Client: An aspartate on an exposed strand stands out at this site on the single-stranded DNA-binding protein of Bacillus phage PZA. How does my nanobody meet it?

Target sequence: MENTNIVKATFDTETLEGQIKIFNAQTGGGQSFKNLPDGTIIEATAIAQYKQVSDTYGDAKEETVTTIFAADGSLYSAISKTVAEAASDLIDLVTRHKLETFKVKVVQGTSSKGNVFFSLQLSL

Starting nanobody: QVQLVESGGALVQPGGSLRLSCAASGFTSRSTLDRWYRQAPGKEREWVAGIQQKLNFTKYEDSVKGRFTISRDDARNTVYLQMNSLKPEDTAVYYCAKSEQGLFYLHRWYWGQGTQVTVSS

Predicted starting complex, target first:
């Protein structure tokens, strides 16, 4: 259904509070965690994934946004398949163990073509 | 069809000021979010500032607070970014983006093609 674009979250997206979190992530500003140094630790309270479309003069692309909700109120977001895949695994782990807070480590790597890519790890 | 055109980018000395404009065409009267992003060479595009049309609510990335001001001119369907006290770190292509507000709909961001700001050290 085109009106439902939430993929996954560590919180109940059907409550008013969860809906507000998603709305704020979609409408508010945030930092790209892809601009953070390798190894940066974010103290997080939630992660969410949702879809959006970027359209430049009719050239449209569907994207999955991963947003980390930091304990200090900051939002960190990124758009990439690698981050989205890592975040999906982290969301499952956080949810299964009912973690209220958790540390997310930003990990950088270099592809065989020399492109920098990013992933996420859960840190203890 | 919505089209966004940024203008006002230039070469400027550190400490200088610039005003960027984002003119929208093809826009309907729907409520929108307006944002400025920037992309420095070798980096991902990052959010700089945003303004919500109905709430007249503004937000800024921490490194630009107190130096940059986002504003709207609804009569001209134009969004501005006033940039003061410019630093070499502000060197980037600046993009405006516009989106319809919606929680439960596939969120669509319309982008311009960018305007270059260069702050020489």
């Amino acid at each position: 259904m085109e009106n439902t674009n939430i993929v996954k979250a560590t919180f109940d997206t059907e409550t008013l509070e969860g809906q507000i979190k998603i709305f704020n992530a979609q409408t508010g500003g945030g930092q790209s965690f892809k601009n953070l140094p390798d190894g940066t630790i974010i103290e997080a309270t939630a992660i969410a994934q949702y879809k959006q479309v970027s359209d430049t003069y009719g050239d449209a692309k569907e994207e999955t946004v991963t947003t980390i909700f930091a304990a200090d109120g900051s939002l960190y977001s990124a758009i990439s398949k690698t981050v989205a895949e890592a975040a999906s695994d982290l969301i499952d782990l956080v949810t299964r163990h009912k973690l209220e807070t958790f540390k997310v480590k930003v990990v950088q790597g270099t592809s065989s073509k020399g492109n920098v890519f990013f992933s996420l790890q859960l840190s203890l | 069809q919505v089209q966004l055109v940024e203008s006002g980018g230039a070469l400027v000395q550190p400490g200088g000021s610039l005003r960027l404009s984002c003119a929208a065409s093809g826009f309907t009267s729907r409520s929108t979010l307006d944002r400025w992003y920037r992309q420095a060479p070798g980096k991902e595009r990052e959010w700089v500032a945003g303004i919500q049309q109905k709430l007249n609510f503004t937000k800024y990335e921490d490194s630009v607070k107190g130096r940059f001001t986002i504003s709207r001119d609804d009569a001209r369907n134009t969004v501005y970014l006033q940039m003061n006290s410019l630093k070499p770190e502000d060197t980037a292509v600046y993009y405006c983006a516009k989106s319809e507000q919606g929680l439960f709909y596939l969120h669509r961001w319309y982008w311009g093609q960018g305007t270059q700001v260069t702050v020489s050290s």

Consultant: Every structure and effect described here comes from computation, not measurement. Numbering is sequential along each chain, with no antibody scheme. Your aspartate, target Asp55, forms a salt bridge with binder Arg108 in CDR3. Binder His107, Trp109 and Trp111 pair backbone to backbone with the target strand at Val53 and Asp55. Earlier CDR3 residues cover the target's helical Gln19, Ile22 and Phe23, while CDR1 reaches its Thr27 and the framework its Asn35 and Tyr57.

Client: Call the best design so far the template. What does the mutation F104T do to it?

Consultant: The candidate comes out level in the prediction, so the template stays. In CDR3, binder Phe104 rests against target Gln19, whereas the smaller threonine finds no lasting partner. That aromatic contact appears dispensable.

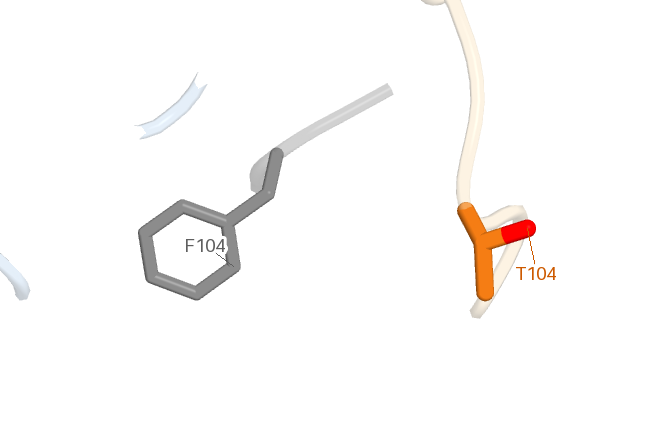
F104T, with the old binder laid onto the new pose and no target residue near enough to draw; close-ups show old side chains gray, new ones orange and target residues blue. These views use one predicted model apiece and draw its polar contacts as dashes; the text follows the consensus of the predictions, so the two can differ.

Client: What about W109M, in the paired strand?

Consultant: It ties with the template and is not kept. Methionine makes the same backbone hydrogen bonds to target Val53 and Asp55 as tryptophan, so the pairing does not seem to require the ring.

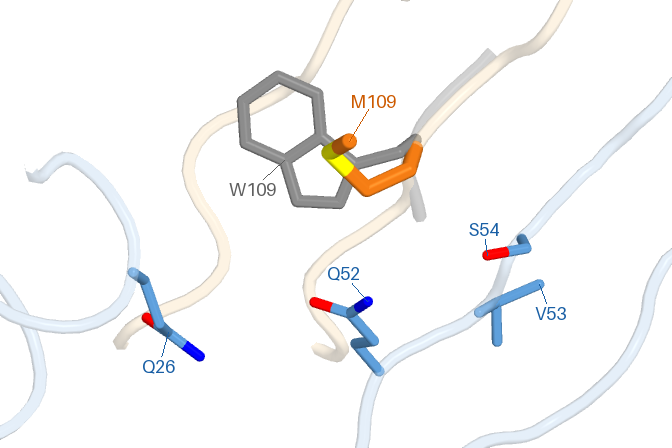
W109M beside target Gln26, Gln52, Val53 and Ser54.

Client: And R108Y next door?

Consultant: The prediction is about even, and arginine stays. Tyrosine still lies against target Val53 but gives up the salt bridge to Asp55. Either that bridge matters little, or new framework contacts with target Asn35 compensate.

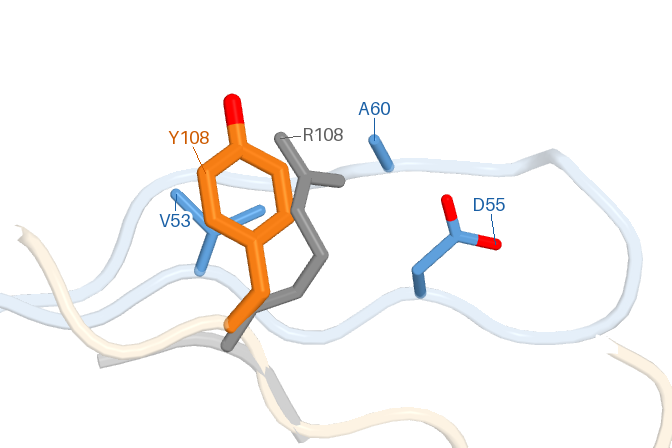
R108Y with target Val53, Asp55 and Ala60.

Client: How does F104L/H107L fare?

Consultant: It comes out slightly ahead and becomes the template. Binder Leu104 keeps the contact with target Gln19 and adds Ile22, a natural partner for an aliphatic side chain. Binder Leu107, like the histidine, leans on target Gln26 and pairs with Val53. The added nonpolar contact may help, but neither mutation is tested alone.

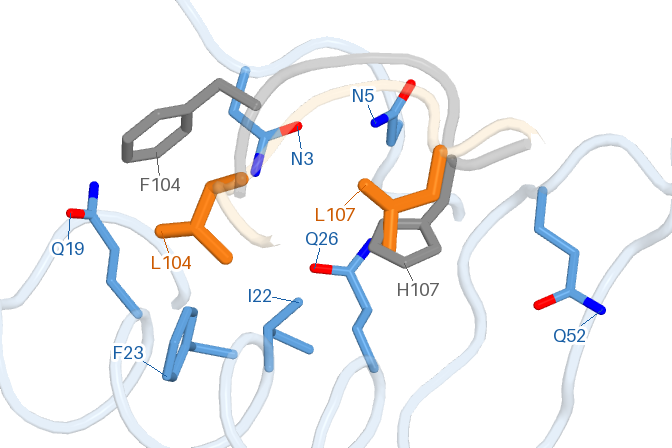
F104L/H107L among target residues including Gln19, Ile22, Phe23 and Gln26.

Client: What happens with Q101R, earlier in CDR3?

Consultant: This candidate falls behind in the prediction and is dropped. Binder Gln101 has no stable target contact, and with arginine the complex cannot be placed reliably, so contacts offer no explanation.

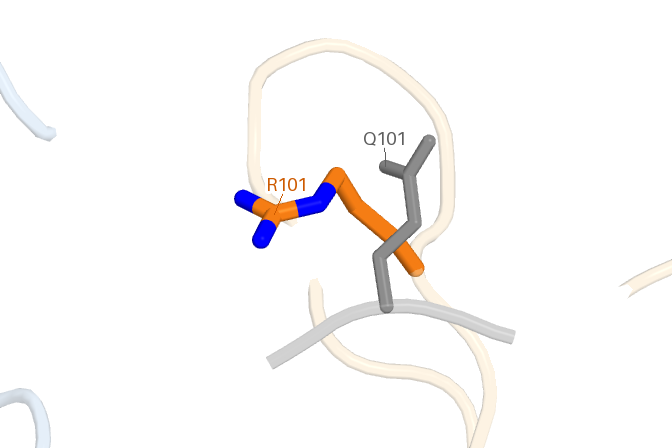
Q101R, with no target residue close enough to draw.

Client: And R30D/R35Q/Y105F, spanning CDR1 and CDR3?

Consultant: The prediction puts it slightly ahead, and all three carry forward. Binder position 30 has no steady partner before or after. Binder Gln35 keeps arginine's hydrogen bond to the target Thr27 backbone but loses the one to Gln26. Binder Phe105 only grazes target Asn5 and Gln26, where tyrosine made a backbone hydrogen bond to Asn5. The binder also becomes less positive, but no single change can take the credit.

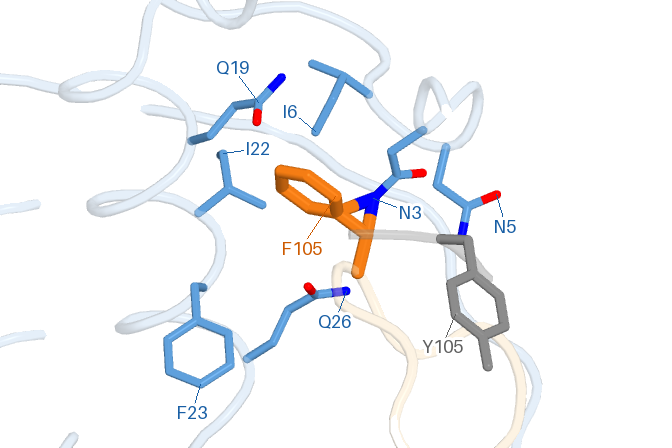
Y105F among target residues including Asn5, Ile22, Phe23 and Gln26.

Client: What does Q101R do on this template?

Consultant: Here it comes out ahead and is adopted. Arginine brushes target Phe23, where glutamine had no partner, and binder Leu106 settles against target Gln26. Arginine can lie favorably on an aromatic ring, but this touch is light. Since the same mutation lost earlier, context seems decisive: perhaps the added charge is acceptable once two CDR1 arginines are gone.

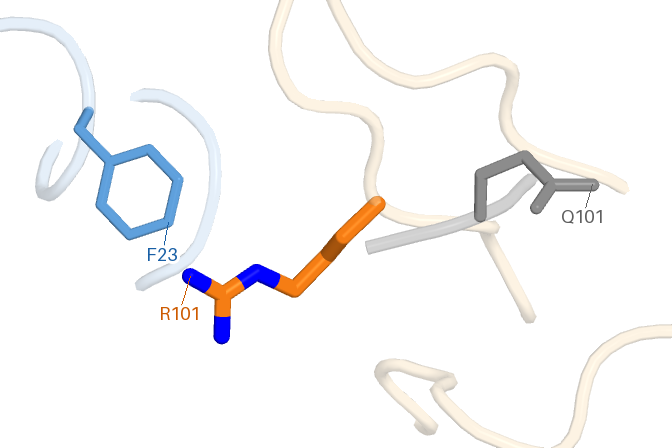
Q101R beside target Phe23.

Client: How about R101V/L106S?

Consultant: That pair lands behind, leaving the template unchanged. Valine loses the light touch on target Phe23. Serine trades leucine's packing against target Gln26 for a hydrogen bond and contact with Asn5. Either loss could be responsible.

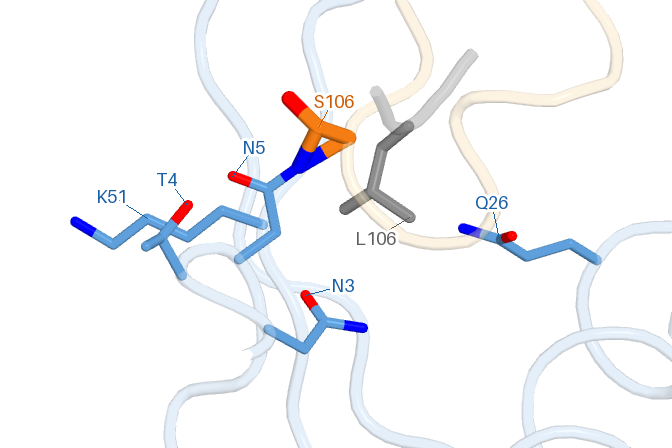
L106S with target Asn3, Thr4, Asn5, Gln26 and Lys51.

Client: What about D34V in CDR1?

Consultant: It comes out behind in the prediction, so aspartate stays. Neither residue holds on to the target, yet binder Leu106 loses its packing on target Gln26, and binder Arg108 its packing on target Asp55. The effect may be indirect, through the way the binder's loops sit.

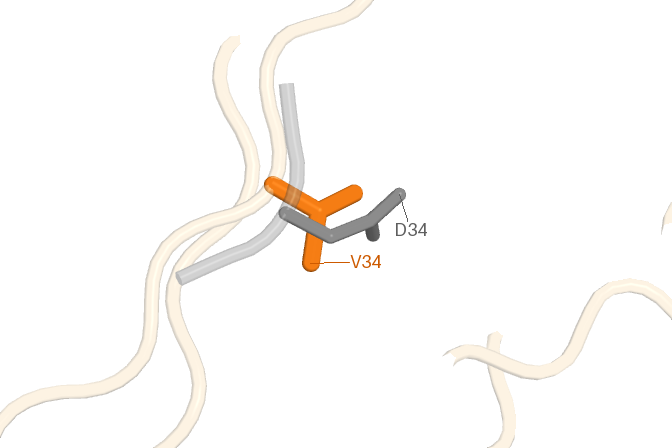
D34V, with no target residue within drawing distance.

Client: And F105T, back in CDR3?

Consultant: The result is a draw, and phenylalanine remains. Its ring only skims target Thr4 in this template, while threonine makes a backbone hydrogen bond to target Asn5. There seems to be little ring packing to lose in this pose.

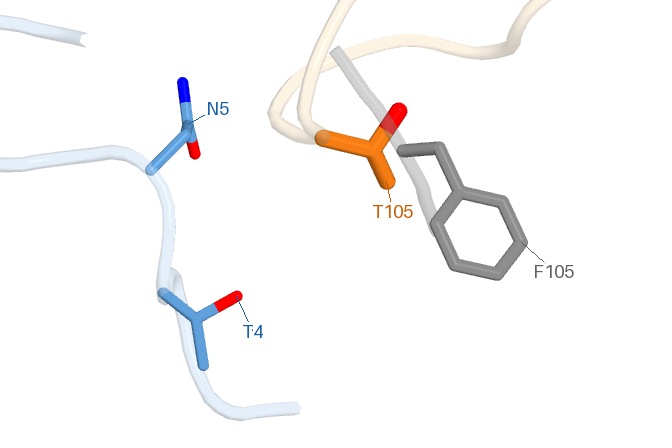
F105T near target Thr4 and Asn5.

Client: What does L103E do?

Consultant: It comes out far behind and is discarded. Binder Leu103 lay on the target's helix in the starting design, though it has no steady contact in this template. Glutamate yields no trustworthy pose, so the cause is uncertain. A charge may disturb this largely hydrophobic stretch of CDR3.

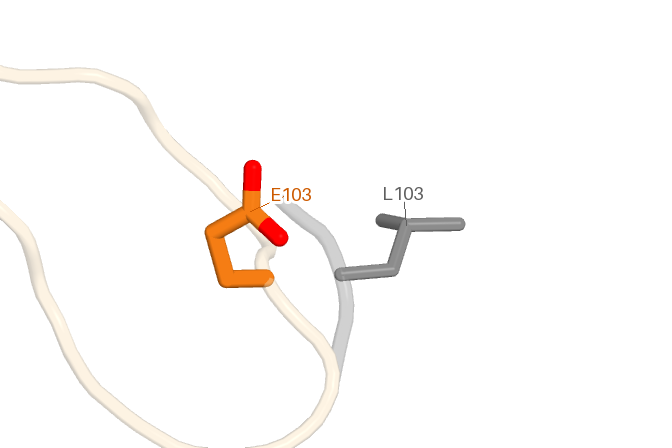
L103E, with the old binder laid onto the new pose and no target residue near enough to draw.

Client: How does L106K compare?

Consultant: The prediction places it behind, and leucine stays. Lysine leaves target Gln26 and merely grazes Thr4 and Asn5. A salt bridge appears between binder Arg45 and target Glu63, but contacts with target Thr27 and Asn35 are lost. This single mutation suggests that position 106 prefers a nonpolar side chain.

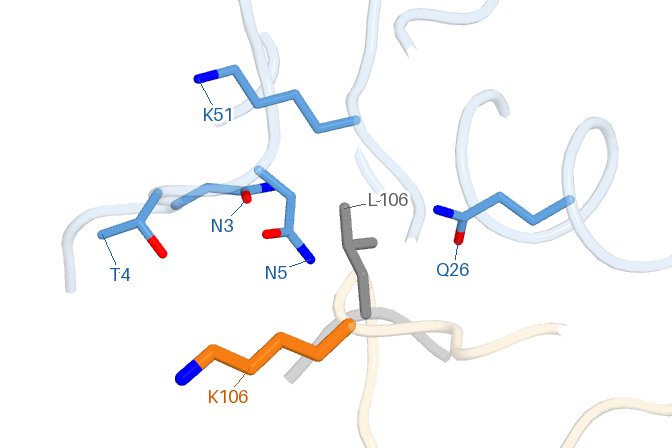
L106K with target Asn3, Thr4, Asn5, Gln26 and Lys51.

Client: And L106T/W109Y together?

Consultant: They come out behind, and neither is kept. Threonine replaces leucine's packing on target Gln26 with a backbone hydrogen bond. Tyrosine preserves the strand pairing, touches target Gln52 and bonds to the Gln26 backbone. Meanwhile, binder Gln35 loses its bond to target Thr27. Losing leucine would fit the other results at 106, but the tyrosine may share the blame.

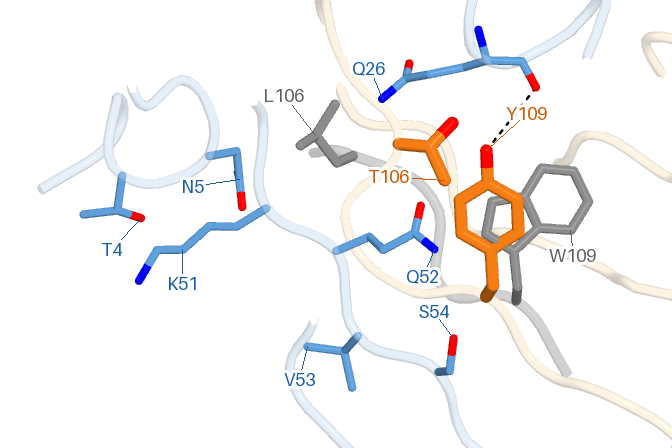
L106T/W109Y among target residues including Gln26, Lys51, Gln52 and Val53.

Client: What about Y110H, at the end of CDR3?

Consultant: Histidine comes out behind, so tyrosine is retained. Both rest against target Asp55, and that contact does not explain the difference. Elsewhere, binder Glu44 loses its backbone bond to target Asn35 and binder Leu106 leaves target Gln26, so the larger ring may help set the pose.

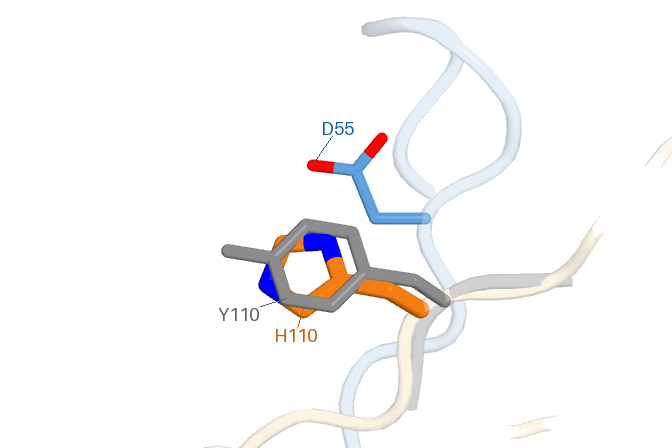
Y110H beside target Asp55.

Client: How does G102L fare?

Consultant: It moves ahead in the prediction and becomes the template. Glycine has no steady contact, and leucine only brushes target Val53, but the neighboring CDR3 residues shift. Binder Leu106 moves from target Gln26 to Lys51 and Gln52, and binder Phe105 gains a backbone hydrogen bond to target Gln26. The benefit plausibly comes from reshaping the loop.

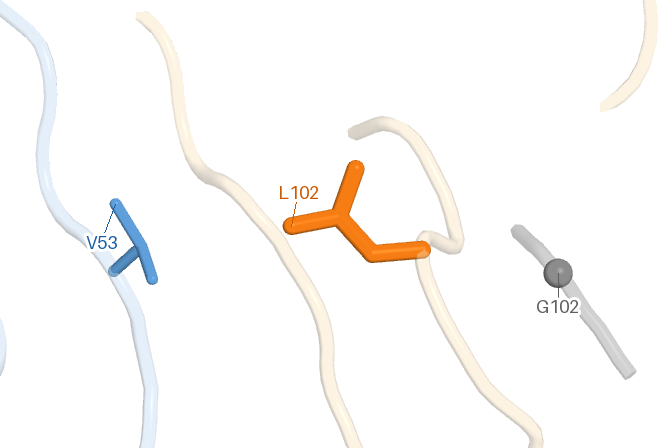
G102L near target Val53, with the old binder laid onto the new pose.

Client: And S99G, at the base of CDR3?

Consultant: This candidate comes out ahead and is carried forward. Neither serine nor glycine holds the target directly. However, binder Arg101 gains a hydrogen bond to target Gln26, binder Phe105 shifts from target Ile6 to Val7, and binder Trp47 meets target Gly28. Glycine allows backbone angles that serine disfavors, which may let the loop seat better.

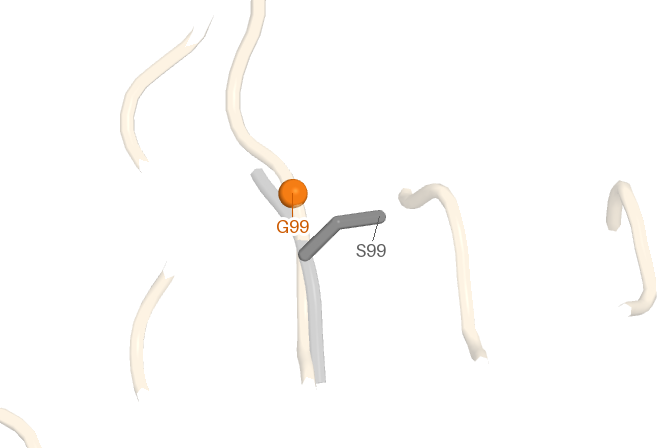
S99G, with no target residue close enough to show.

Client: What does R108Y do in this setting?

Consultant: It finishes level again, so arginine stays. Tyrosine keeps the packing on target Val53 and Asp55 and replaces the salt bridge with a hydrogen bond. Two ties suggest that the charge is optional, at least when a large side chain still covers target Val53.

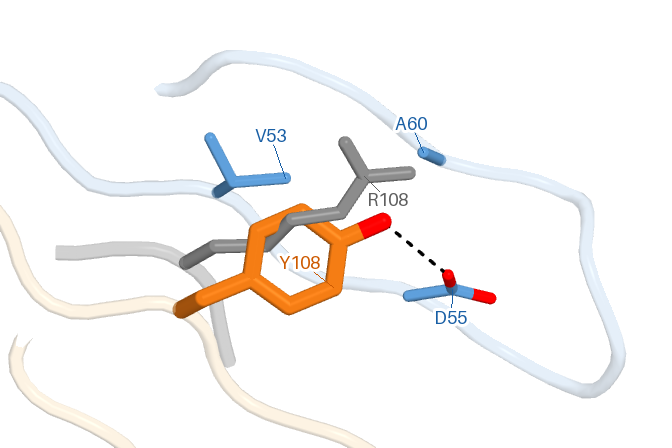
R108Y alongside target Val53, Asp55 and Ala60.

Client: And W109S?

Consultant: Serine comes out behind in the prediction and is not adopted. The backbone bonds to target Val53 and Asp55 survive, but tryptophan's packing on Gln52 disappears, and binder Phe105 loses target Val7 and Thr13. Since methionine was tolerated on an earlier template, the position probably needs bulk more than aromaticity.

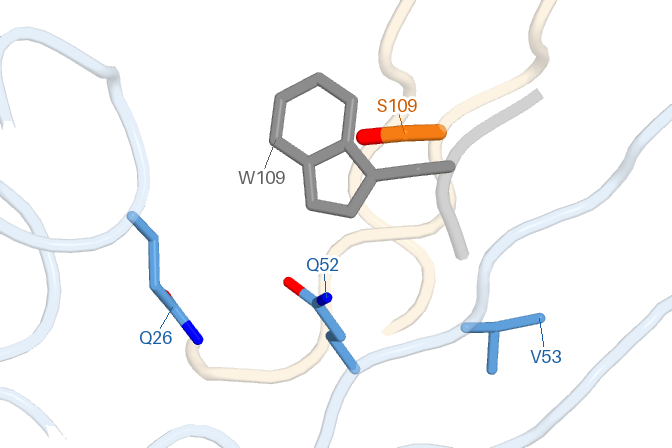
W109S with target Gln26, Gln52 and Val53.

Client: Which design is best overall?

Consultant: The one carrying R30D/R35Q/S99G/Q101R/G102L/F104L/Y105F/H107L. It comes out far ahead of the start in the prediction, with moderate confidence in its modelled interface.

Its sequence: QVQLVESGGALVQPGGSLRLSCAASGFTSDSTLDQWYRQAPGKEREWVAGIQQKLNFTKYEDSVKGRFTISRDDARNTVYLQMNSLKPEDTAVYYCAKGERLLLFLLRWYWGQGTQVTVSS

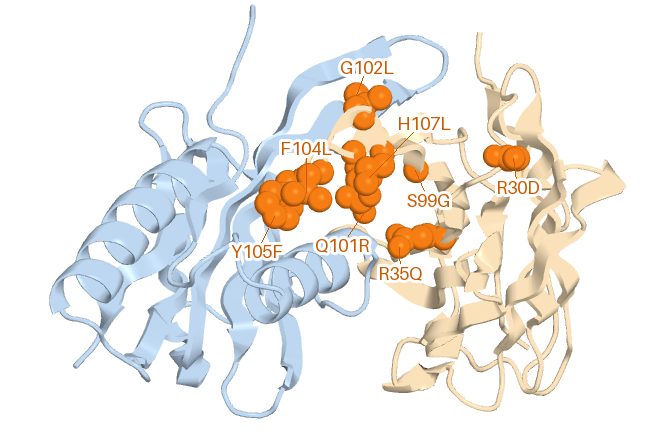
The whole final complex, with the target pale blue, the binder pale orange and side chains that differ from the start as orange spheres.

Client: So what does this target want from a binder?

Consultant: The predictions favor a binder strand, positions 107 to 111, paired with the target backbone at Val53 and Asp55. Along it, they favor a bulky residue at 109 and tyrosine over histidine at 110, while 108 accepts arginine or tyrosine.

They also favor a hydrophobic loop just before that strand. Binder Leu104 covers target Phe23, and binder Phe105 nestles among target Val7, Thr13, Gln19, Ile22 and Phe23, although its ring was dispensable in an earlier pose. Binder Leu106 lies on target Ile6, Lys51 and Gln52. Binder Arg101 spans target Phe23 and Gln26, but arginine helped only after other mutations were in place. Glycine at 99 and leucine at 102 appear to help by shaping the loop.

Around this core, binder Leu33 and Gln35 hold target Thr27, while the framework meets target Gly28, Gly29, Lys34, Asn35 and Tyr57.

In the binder, the predictions argue most strongly against glutamate at 103. They also disfavor lysine and probably small polar residues at 106, serine at 109 and valine at 34. Positions 34 and 103 show that a residue with no steady target contact is not necessarily free to change.